# Reading a nanobody interface on a DUF370 domain protein

The surface in question is a mixed one. A helix lined with positive charge runs beside a strand edge and loops that offer nonpolar patches, exposed backbone and a few acidic side chains. The target is a DUF370 domain-containing protein from Bacillota, and the binder is a nanobody that covers this surface with its three variable loops, CDR1 to CDR3.

Target sequence: MYLHLGENVVINSKRIVAIIDLETSTVSKKTRDFLKNAQKGSIVVNVSDELPKSAVICERNGEKEVYISQISTATLQKRAEKI

Starting nanobody sequence: QVQLQESGGGLVQAGGSLRLSCTASGRTISNYNMGWFRQAPGKEREFVATVYALLGDTDYADSVKGRFTISRDNAKNTVYLQMNSLKPEDTAVYYCAARRLSFNTPPEEYDYWGQGTQVTVSS

The predicted pose of the binder on its target:
């Protein structure tokens, strides 16, 4: 099953590890450190040029990718529940 | 195409403070990593500070930690460098730079650069 992240970007929902709310300041230190390192490296996919609202962490073959979406976590979680 | 314009440079006494601004046009910077770099005459350009697009995390060169603070204001499309306790060795042209978050781009490559602003610290 596939989750639409906005624009023309879709991902396999079975690969989703976490959906992170970027609009709140209450992210754990572990999550902050992971996202900081992801932004330093080359594992981030920008879905759009709009203000980021969510980060979707995916894993494939032991490798992580991070999708940055303008769509809220509430909306993405709702879409994922319909799959 | 992002265009970056630095301002706020000038002459300042050692121990003084200065605030640099970098205003972007063309696109919003909300999903860009923003950085400051500097280059003194006859030396290579060196990293000063970065503020990441997500969650506002920052990194600093060891030589400026505790003295410089980078910040961003996405509503004004602007990034700042607050420089305190300035030393003569901080004298350089300071450049603002922007890197769009992207998959498989080489790390630490910035896509856009400003023209630079001179900071001179006298003893």
């Amino acid at each position: 099953m596939y989750l639409h992240l906005g624009e023309n970007v879709v991902i396999n929902s079975k690969r989703i590890v976490a959906i992170i709310d970027l609009e709140t300041s209450t992210v754990s230190k572990k999550t902050r450190d992971f996202l900081k390192n992801a932004q330093k490296g080359s594992i981030v996919v920008n879905v759009s040029d709009e203000l980021p609202k969510s980060a979707v962490i995916c894993e494939r073959n032991g490798e992580k990718e991070v999708y940055i979406s303008q769509i809220s976590t509430a909306t993405l979680q709702k879409r994922a529940e319909k799959i | 195409q992002v265009q970056l314009q630095e301002s706020g440079g000038g002459l300042v006494q050692a121990g003084g403070s200065l605030r640099l601004s970098c205003t972007a046009s063309g696109r919003t910077i909300s999903n860009y990593n923003m950085g400051w770099f500097r280059q003194a005459p006859g030396k290579e350009r060196e990293f000063v500070a970065t503020v990441y697009a997500l969650l506002g995390d920052t990194d600093y060169a060891d030589s400026v930690k505790g003295r410089f603070t980078i910040s961003r204001d996405n509503a004004k499309n602007t990034v700042y460098l607050q420089m305190n306790s300035l030393k003569p060795e901080d004298t350089a042209v300071y450049y603002c730079a922007a890197r769009r978050l992207s998959f498989n781009t080489p790390p630490e490559e910035y896509d856009y650069w400003g023209q630079g602003t001179q900071v001179t610290v006298s003893s």

Residues are numbered sequentially along each chain. No laboratory binding data stand behind these pages: the structures and the outcomes alike are computed.

In the starting model, CDR1 faces target residues Asn46 to Pro52. CDR2 lies along the helix, from Arg32 to Lys40, and CDR3 runs beside target residues Ser42 to Val45. Each design below changes the parent sequence, meaning the best one so far.

## 1. Leu55→Ile + Leu101→Trp

Two leucines, one in CDR2 and one in CDR3, fill nonpolar parts of the interface. Can they take a branched and a much larger replacement?

Result: computed binding goes down sharply, and the parent sequence stays. Leu55 packs against target Leu22, Val27, Arg32 and Leu35, while Leu101 packs against Gln39 and Val44. With both mutations, the model gives no trustworthy placement, so new contacts cannot be read. Tryptophan's bulk may be a problem, but the pair cannot be separated.

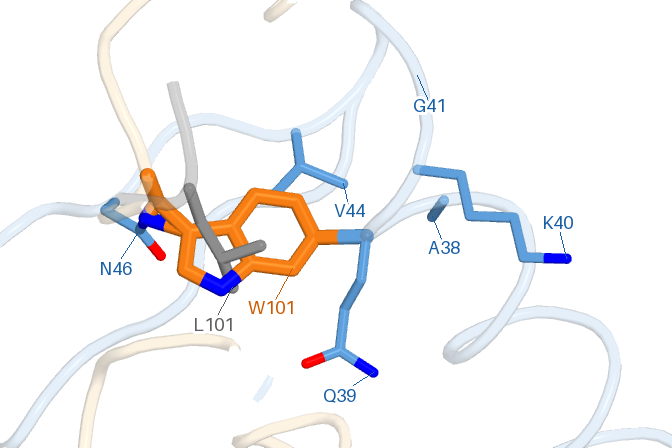
Close-up of Leu101→Trp, with the old side chain gray, the new one orange and target residues Ala38, Gln39, Lys40, Gly41, Val44 and Asn46 blue. The close-ups each come from a single predicted structure, whose polar contacts are dashed; only those that persist from model to model count as bonds in the text.

## 2. Asp57→Glu + Arg99→Tyr

Asp57 in CDR2 forms a salt bridge with target Arg32. Arg99 in CDR3 hydrogen-bonds to the backbone of Lys40. What if the acid is lengthened and the arginine becomes aromatic?

Result: the modelled interface deteriorates greatly, so neither mutation is kept. Again the binder has no reliable modelled position. Glutamate keeps the negative charge and tyrosine loses the positive one, but this design cannot say which change matters.

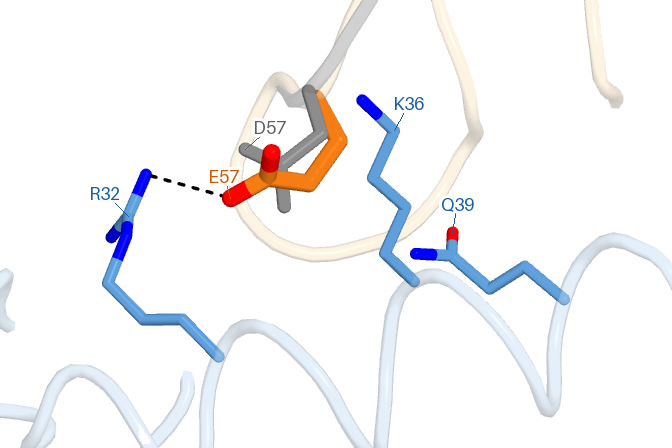
Close-up of Asp57→Glu, with target residues Arg32, Lys36 and Gln39.

## 3. Phe103→Lys

Phe103 in CDR3 packs on target Ile43, Val45 and Glu65. Would a charged side chain serve better here?

Result: computed binding goes up, and Lys103 joins the parent sequence. It gives up the contact with Ile43, keeps those with Val45 and Glu65, and adds a salt bridge to Glu65. The backbone pairing with Val44 survives. Opposite charges probably outweigh the lost nonpolar contact, even with target Arg60, a like charge, close by.

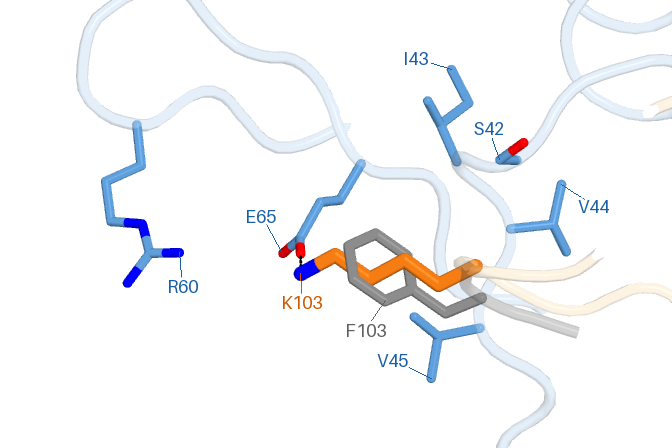
Close-up of Phe103→Lys, with target residues Ser42, Ile43, Val44, Val45, Arg60 and Glu65.

## 4. Asp57→Ser

How much does the CDR2 salt bridge to target Arg32 contribute on its own?

Result: computed binding is essentially unchanged, and the parent sequence keeps Asp57. Serine loses the salt bridge but still packs on Lys36. The likely inference is that this charge pair adds little to the prediction in this setting.

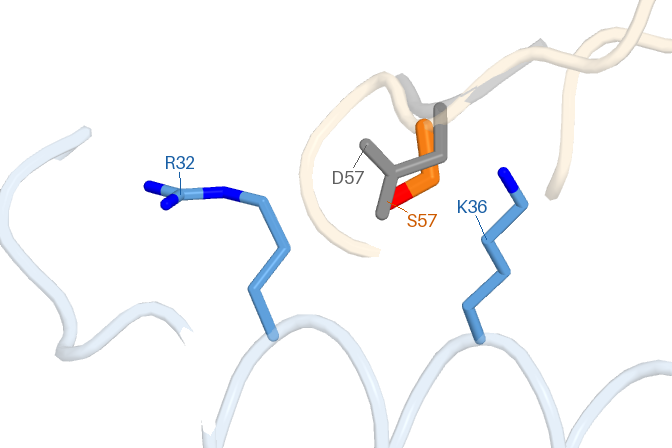
Close-up of Asp57→Ser, with target residues Arg32 and Lys36.

## 5. Asp59→Gly

Two positions along CDR2, Asp59 forms salt bridges with both Lys36 and Lys40 of the target. What happens if its side chain is removed?

Result: the modelled interface deteriorates, and Asp59 stays. Glycine makes no lasting contact with the target. Small packing shifts at Asn31 and Asp57 do not make up for it. Losing a negative charge between two lysines is the probable reason.

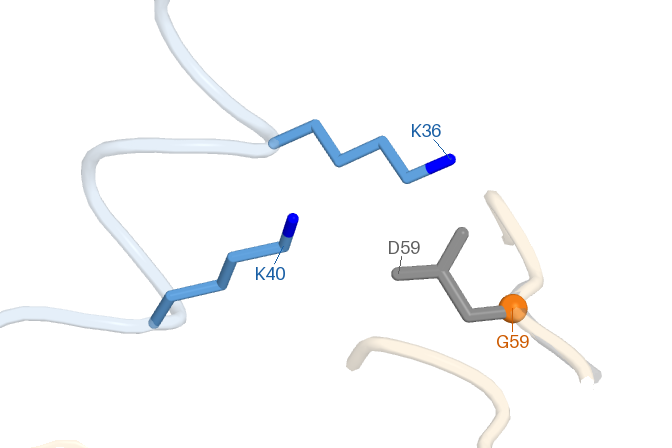
Close-up of Asp59→Gly, with target residues Lys36 and Lys40.

## 6. Ser30→Trp + Asn31→Ile

In CDR1, Ser30 packs on target Leu51, while Asn31 hydrogen-bonds to Asn46 and to the backbone of Ser48. Should these small polar residues give way to larger nonpolar ones?

Result: computed binding goes up, and both mutations enter the parent sequence. Trp30 packs on Glu50 and Leu51. Ile31 loses the hydrogen bonds but packs on Asn46, Asp49 and Pro52. Greater nonpolar contact may repay the lost polar bonds, though the credit belongs to the pair.

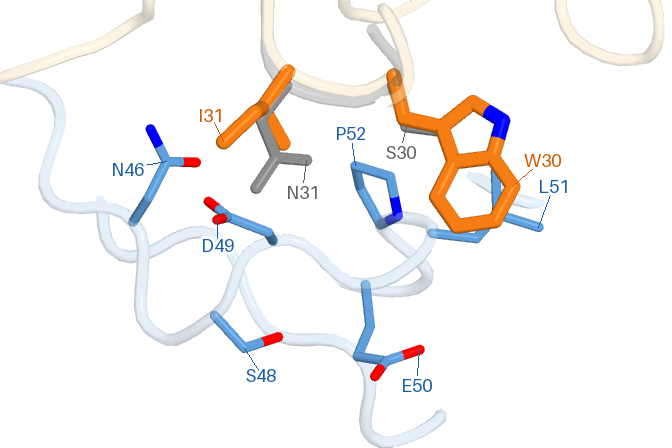
Close-up of Ser30→Trp and Asn31→Ile, with target residues Asn46, Ser48, Asp49, Glu50, Leu51 and Pro52.

## 7. Asn33→Tyr + Leu55→Tyr

Asn33 in CDR1 hydrogen-bonds to the backbone of target Gln39, and Leu55 sits among nonpolar side chains. Is there room for two tyrosines?

Result: the modelled interface deteriorates severely, and the parent sequence is unchanged. The predicted placement is lost, leaving no dependable contacts to compare. Both replacements are larger, so crowding is plausible, but at which site remains open.

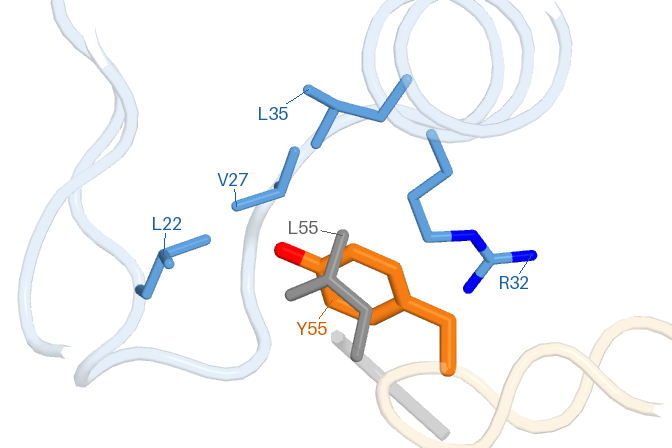
Close-up of Leu55→Tyr, with target residues Leu22, Val27, Arg32 and Leu35.

## 8. Arg99→Tyr

Arg99 now hydrogen-bonds to the backbone of target Gln39 and Gly41. Can tyrosine, tried alone this time, do the same work?

Result: computed binding goes down, and Arg99 remains. Tyr99 only grazes those two residues, without the hydrogen bonds. Tyrosine lacks arginine's charge and has fewer hydrogen-bonding groups, which probably suits this exposed backbone less well.

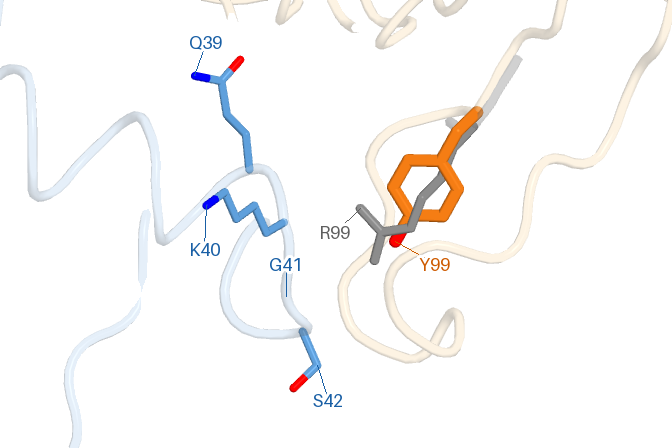
Close-up of Arg99→Tyr, with target residues Gln39, Lys40, Gly41 and Ser42.

## 9. Ala53→Pro + Lys103→Tyr

Ala53 in CDR2 makes a backbone hydrogen bond to target Gln39, and Lys103 holds its salt bridge to Glu65. What does a rigid proline bring when paired with a tyrosine that is both aromatic and polar?

Result: the modelled interface improves, and both mutations are carried forward. Pro53 loses the backbone bond and makes only slight contact with Gln39. Tyr103 replaces the salt bridge with a hydrogen bond to Glu65, and packs on Ile43 as well as Val45. Combining ring and polar group may help, but the pair shares the credit.

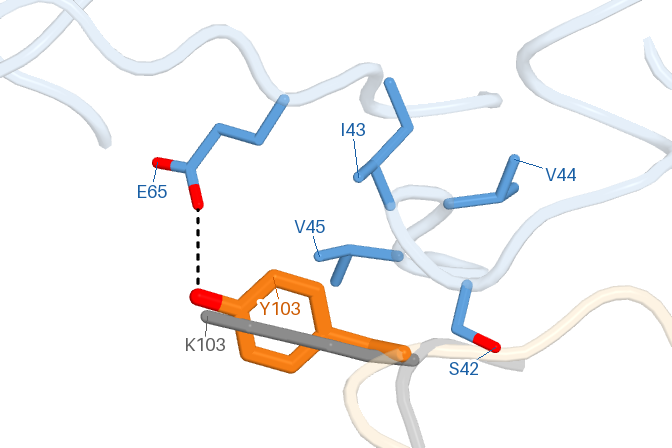
Close-up of Lys103→Tyr, with target residues Ser42, Ile43, Val44, Val45 and Glu65.

## 10. Pro107→Glu

Near the end of CDR3, Pro107 packs on target Gly41. Does this edge of the interface care about an added charge?

Result: computed binding holds level, and the parent sequence keeps Pro107. Glu107 has no stable target contact, which suggests that the proline's packing counts for little in the prediction.

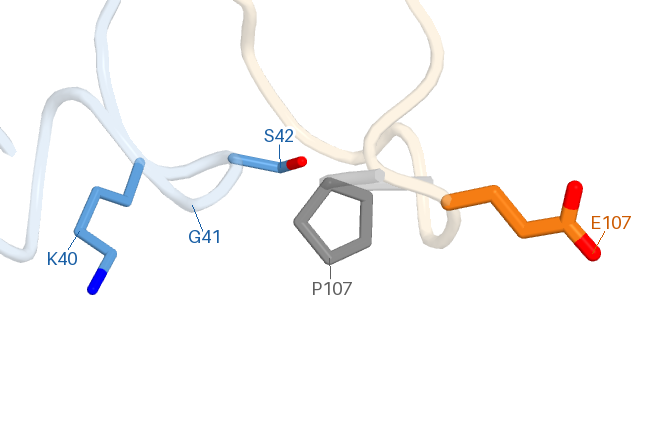
Close-up of Pro107→Glu, with target residues Lys40, Gly41 and Ser42.

## 11. Leu101→Ser

Leu101 packs on target Gln39 and Val44, and its backbone bonds to Asn46. What if the side chain is small and polar?

Result: computed binding falls steeply, and Leu101 stays. Ser101 still touches Gln39 and Val44, but the backbone bond to Asn46 disappears, as do some contacts of Arg99 and Arg100. Serine offers less nonpolar surface, a likely part of the loss.

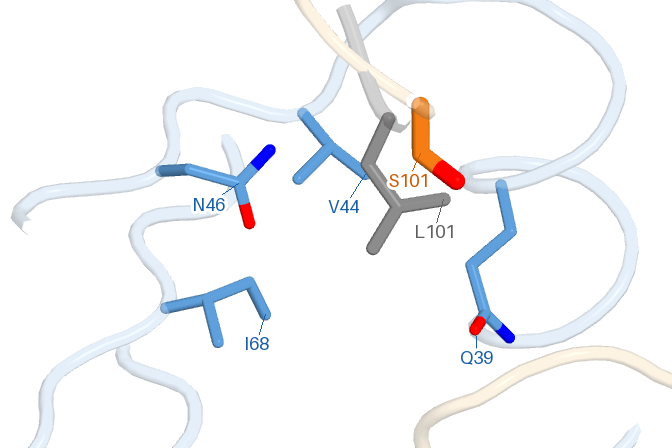
Close-up of Leu101→Ser, with target residues Gln39, Val44, Asn46 and Ile68.

## 12. Asp57→Trp

Serine made little difference at position 57. Is a large aromatic equally acceptable?

Result: the modelled interface deteriorates badly, and Asp57 is retained. Trp57 still packs on target Arg32 and Lys36, but the salt bridge goes. So do the backbone bonds from Leu55 to Arg32 and from Thr58 to Lys36. Bulk that disturbs neighboring contacts is the likelier cause, since serine also lacks the charge.

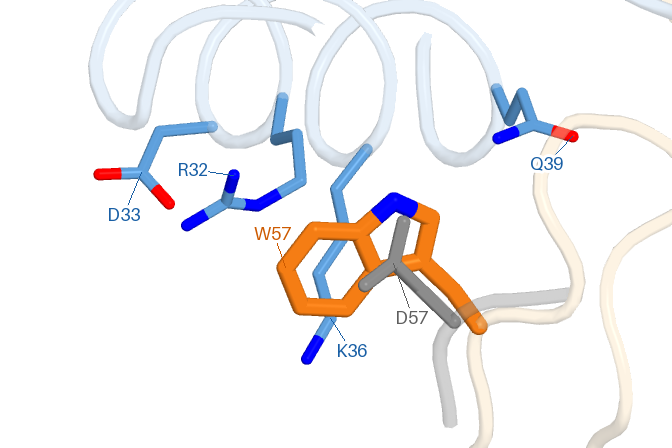
Close-up of Asp57→Trp, with target residues Arg32, Asp33, Lys36 and Gln39.

## 13. Tyr52→Val

Tyr52 in CDR2 lies over target Lys36, Gln39 and Lys40. Could a compact nonpolar side chain replace it?

Result: computed binding drops a long way, and Tyr52 stays. Val52 only brushes Gln39, and packing by Leu54, Leu55 and Arg100 thins out too. Valine is probably too small to cover the same surface.

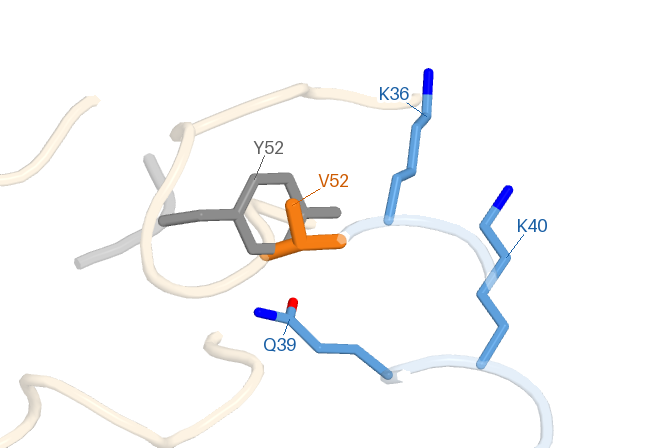
Close-up of Tyr52→Val, with target residues Lys36, Gln39 and Lys40.

## 14. Pro53→Gly + Tyr103→Phe

Does Tyr103 need its hydroxyl group, and does position 53 need its proline?

Result: the modelled interface deteriorates greatly, and both residues stay. Gly53 gains a backbone bond to target Gln39. Phe103 packs more widely, reaching Tyr67, but loses the hydrogen bond to Glu65 and the backbone pairing with Val44. The missing hydroxyl may matter, though the glycine may share the blame.

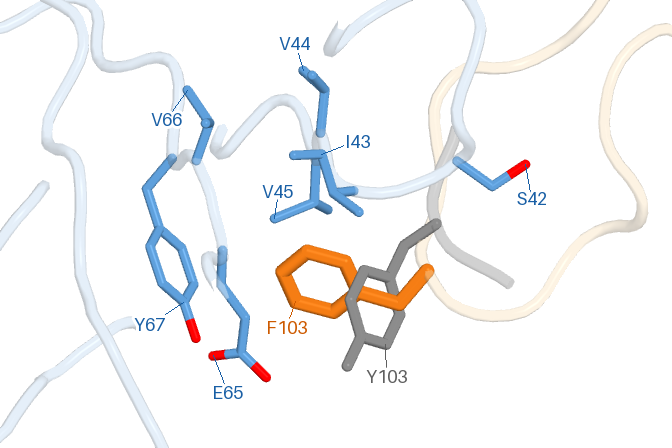
Close-up of Tyr103→Phe, with target residues Ser42, Ile43, Val44, Val45, Glu65, Val66 and Tyr67.

## 15. Asn104→Gln

Asn104 in CDR3 pairs backbone to backbone with target Ser42. Is one extra carbon in the side chain harmless?

Result: computed binding goes down, and Asn104 is kept. The pairing with Ser42 vanishes, along with Arg99's bonds to Lys40 and Ser42. The longer side chain may fit this stretch less well, but the contacts do not show why.

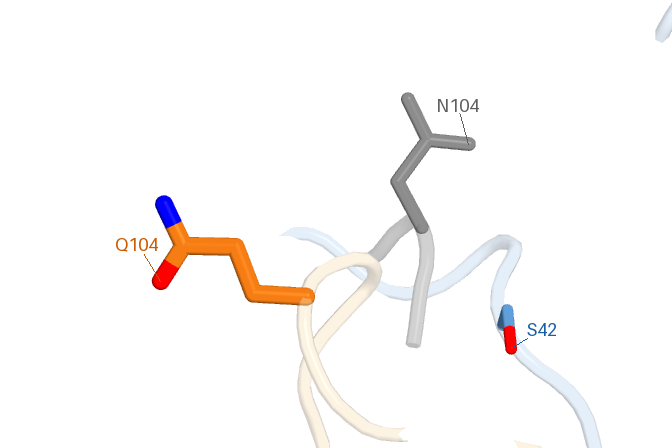
Close-up of Asn104→Gln, with target residue Ser42.

## 16. Pro53→Ile + Arg99→Gln

Glutamine is polar but uncharged. Can it stand in for Arg99 while isoleucine adds nonpolar surface at position 53?

Result: computed binding goes down heavily, and the parent sequence stands. Ile53 gains packing on target Ile68 and a backbone bond to Gln39. Gln99, however, barely meets Gln39 and loses the hydrogen bonds to Ser42 and to the backbone of Gln39, Lys40 and Gly41. Its shorter, neutral side chain is a plausible weakness, but the mutations came together.

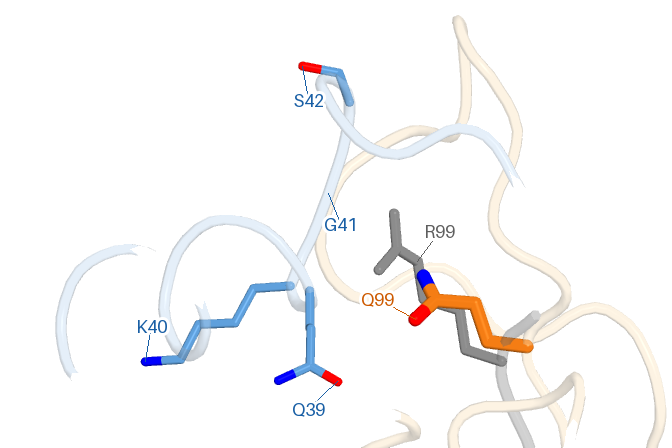
Close-up of Arg99→Gln, with target residues Gln39, Lys40, Gly41 and Ser42.

## 17. Leu54→Pro + Leu55→Ile

Leu54 packs on target Leu22, Gln39, Pro52 and Ile68, next to Leu55 in its own nonpolar site. Can this CDR2 pair be reshaped?

Result: the modelled interface deteriorates drastically, and both leucines remain. No believable placement emerges. Proline restricts the backbone, which may hurt here, but the two effects cannot be told apart.

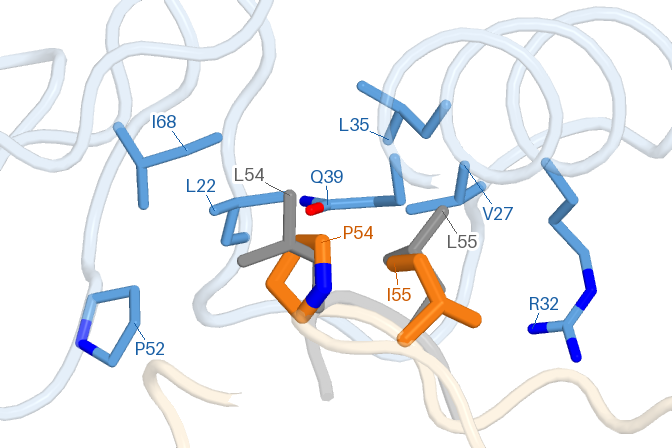
Close-up of Leu54→Pro and Leu55→Ile, with target residues Leu22, Val27, Arg32, Leu35, Gln39, Pro52 and Ile68.

## 18. Ile31→Ala + Asp59→Ser

Ile31 packs on target Asn46, Asp49, Pro52 and Ile68, while Asp59 bridges Lys36 and Lys40. What remains if both are trimmed?

Result: computed binding goes down by a large margin, and neither mutation is adopted. Ala31 scarcely reaches Asn46, and Ser59 has only faint contact with the lysines. Lost nonpolar surface and lost charge are both plausible causes, in unknown proportion.

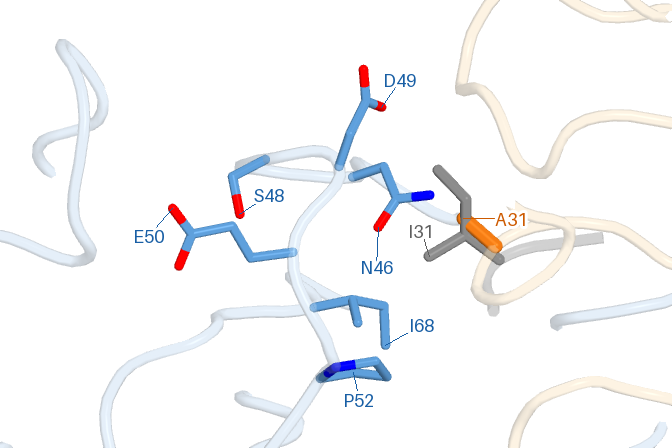
Close-up of Ile31→Ala, with target residues Asn46, Ser48, Asp49, Glu50, Pro52 and Ile68.

## What this target wants from a binder

The best design overall is the parent sequence left standing after the last comparison. It differs from the start by Ser30→Trp, Asn31→Ile, Ala53→Pro and Phe103→Tyr, and its computed binding is far better.

Final nanobody sequence: QVQLQESGGGLVQAGGSLRLSCTASGRTIWIYNMGWFRQAPGKEREFVATVYPLLGDTDYADSVKGRFTISRDNAKNTVYLQMNSLKPEDTAVYYCAARRLSYNTPPEEYDYWGQGTQVTVSS

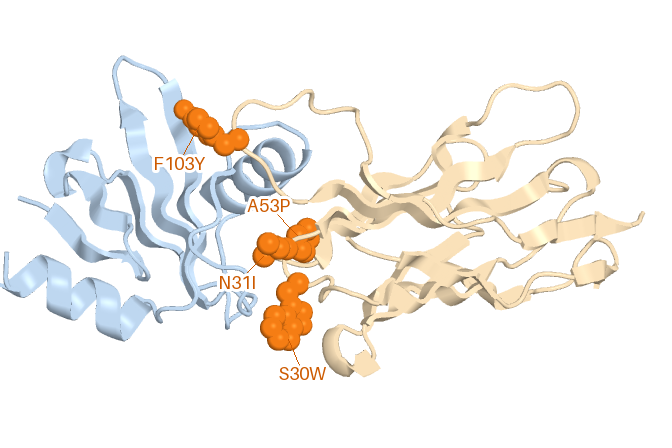
The whole final complex, with the target pale blue, the binder pale orange and the side chains that differ from the start shown as orange spheres.

Over the target's helix, the predictions favor Tyr52 for broad contact and an acid at position 59 to face Lys36 and Lys40. Position 57 accepts serine but not bulky tryptophan. Leu54 and Leu55 are best left alone, although their replacements were tried only in combinations.

Along the strand edge, the predictions favor a nonpolar Leu101, an unchanged Asn104, and a side chain at 103 that can bond with Glu65. Tyrosine there adds aromatic packing. Arg99 suits the exposed backbone around Gln39 to Gly41 better than tyrosine does, and probably better than glutamine. Position 107 appears tolerant.

Facing Asn46 to Pro52, the tryptophan and isoleucine at 30 and 31 are favored as a pair. The value of proline at 53 remains unresolved, because every change there had a partner. The general caution is to avoid trimming side chains that cover the surface, removing charges that face opposite charges, or forcing bulk into CDR2.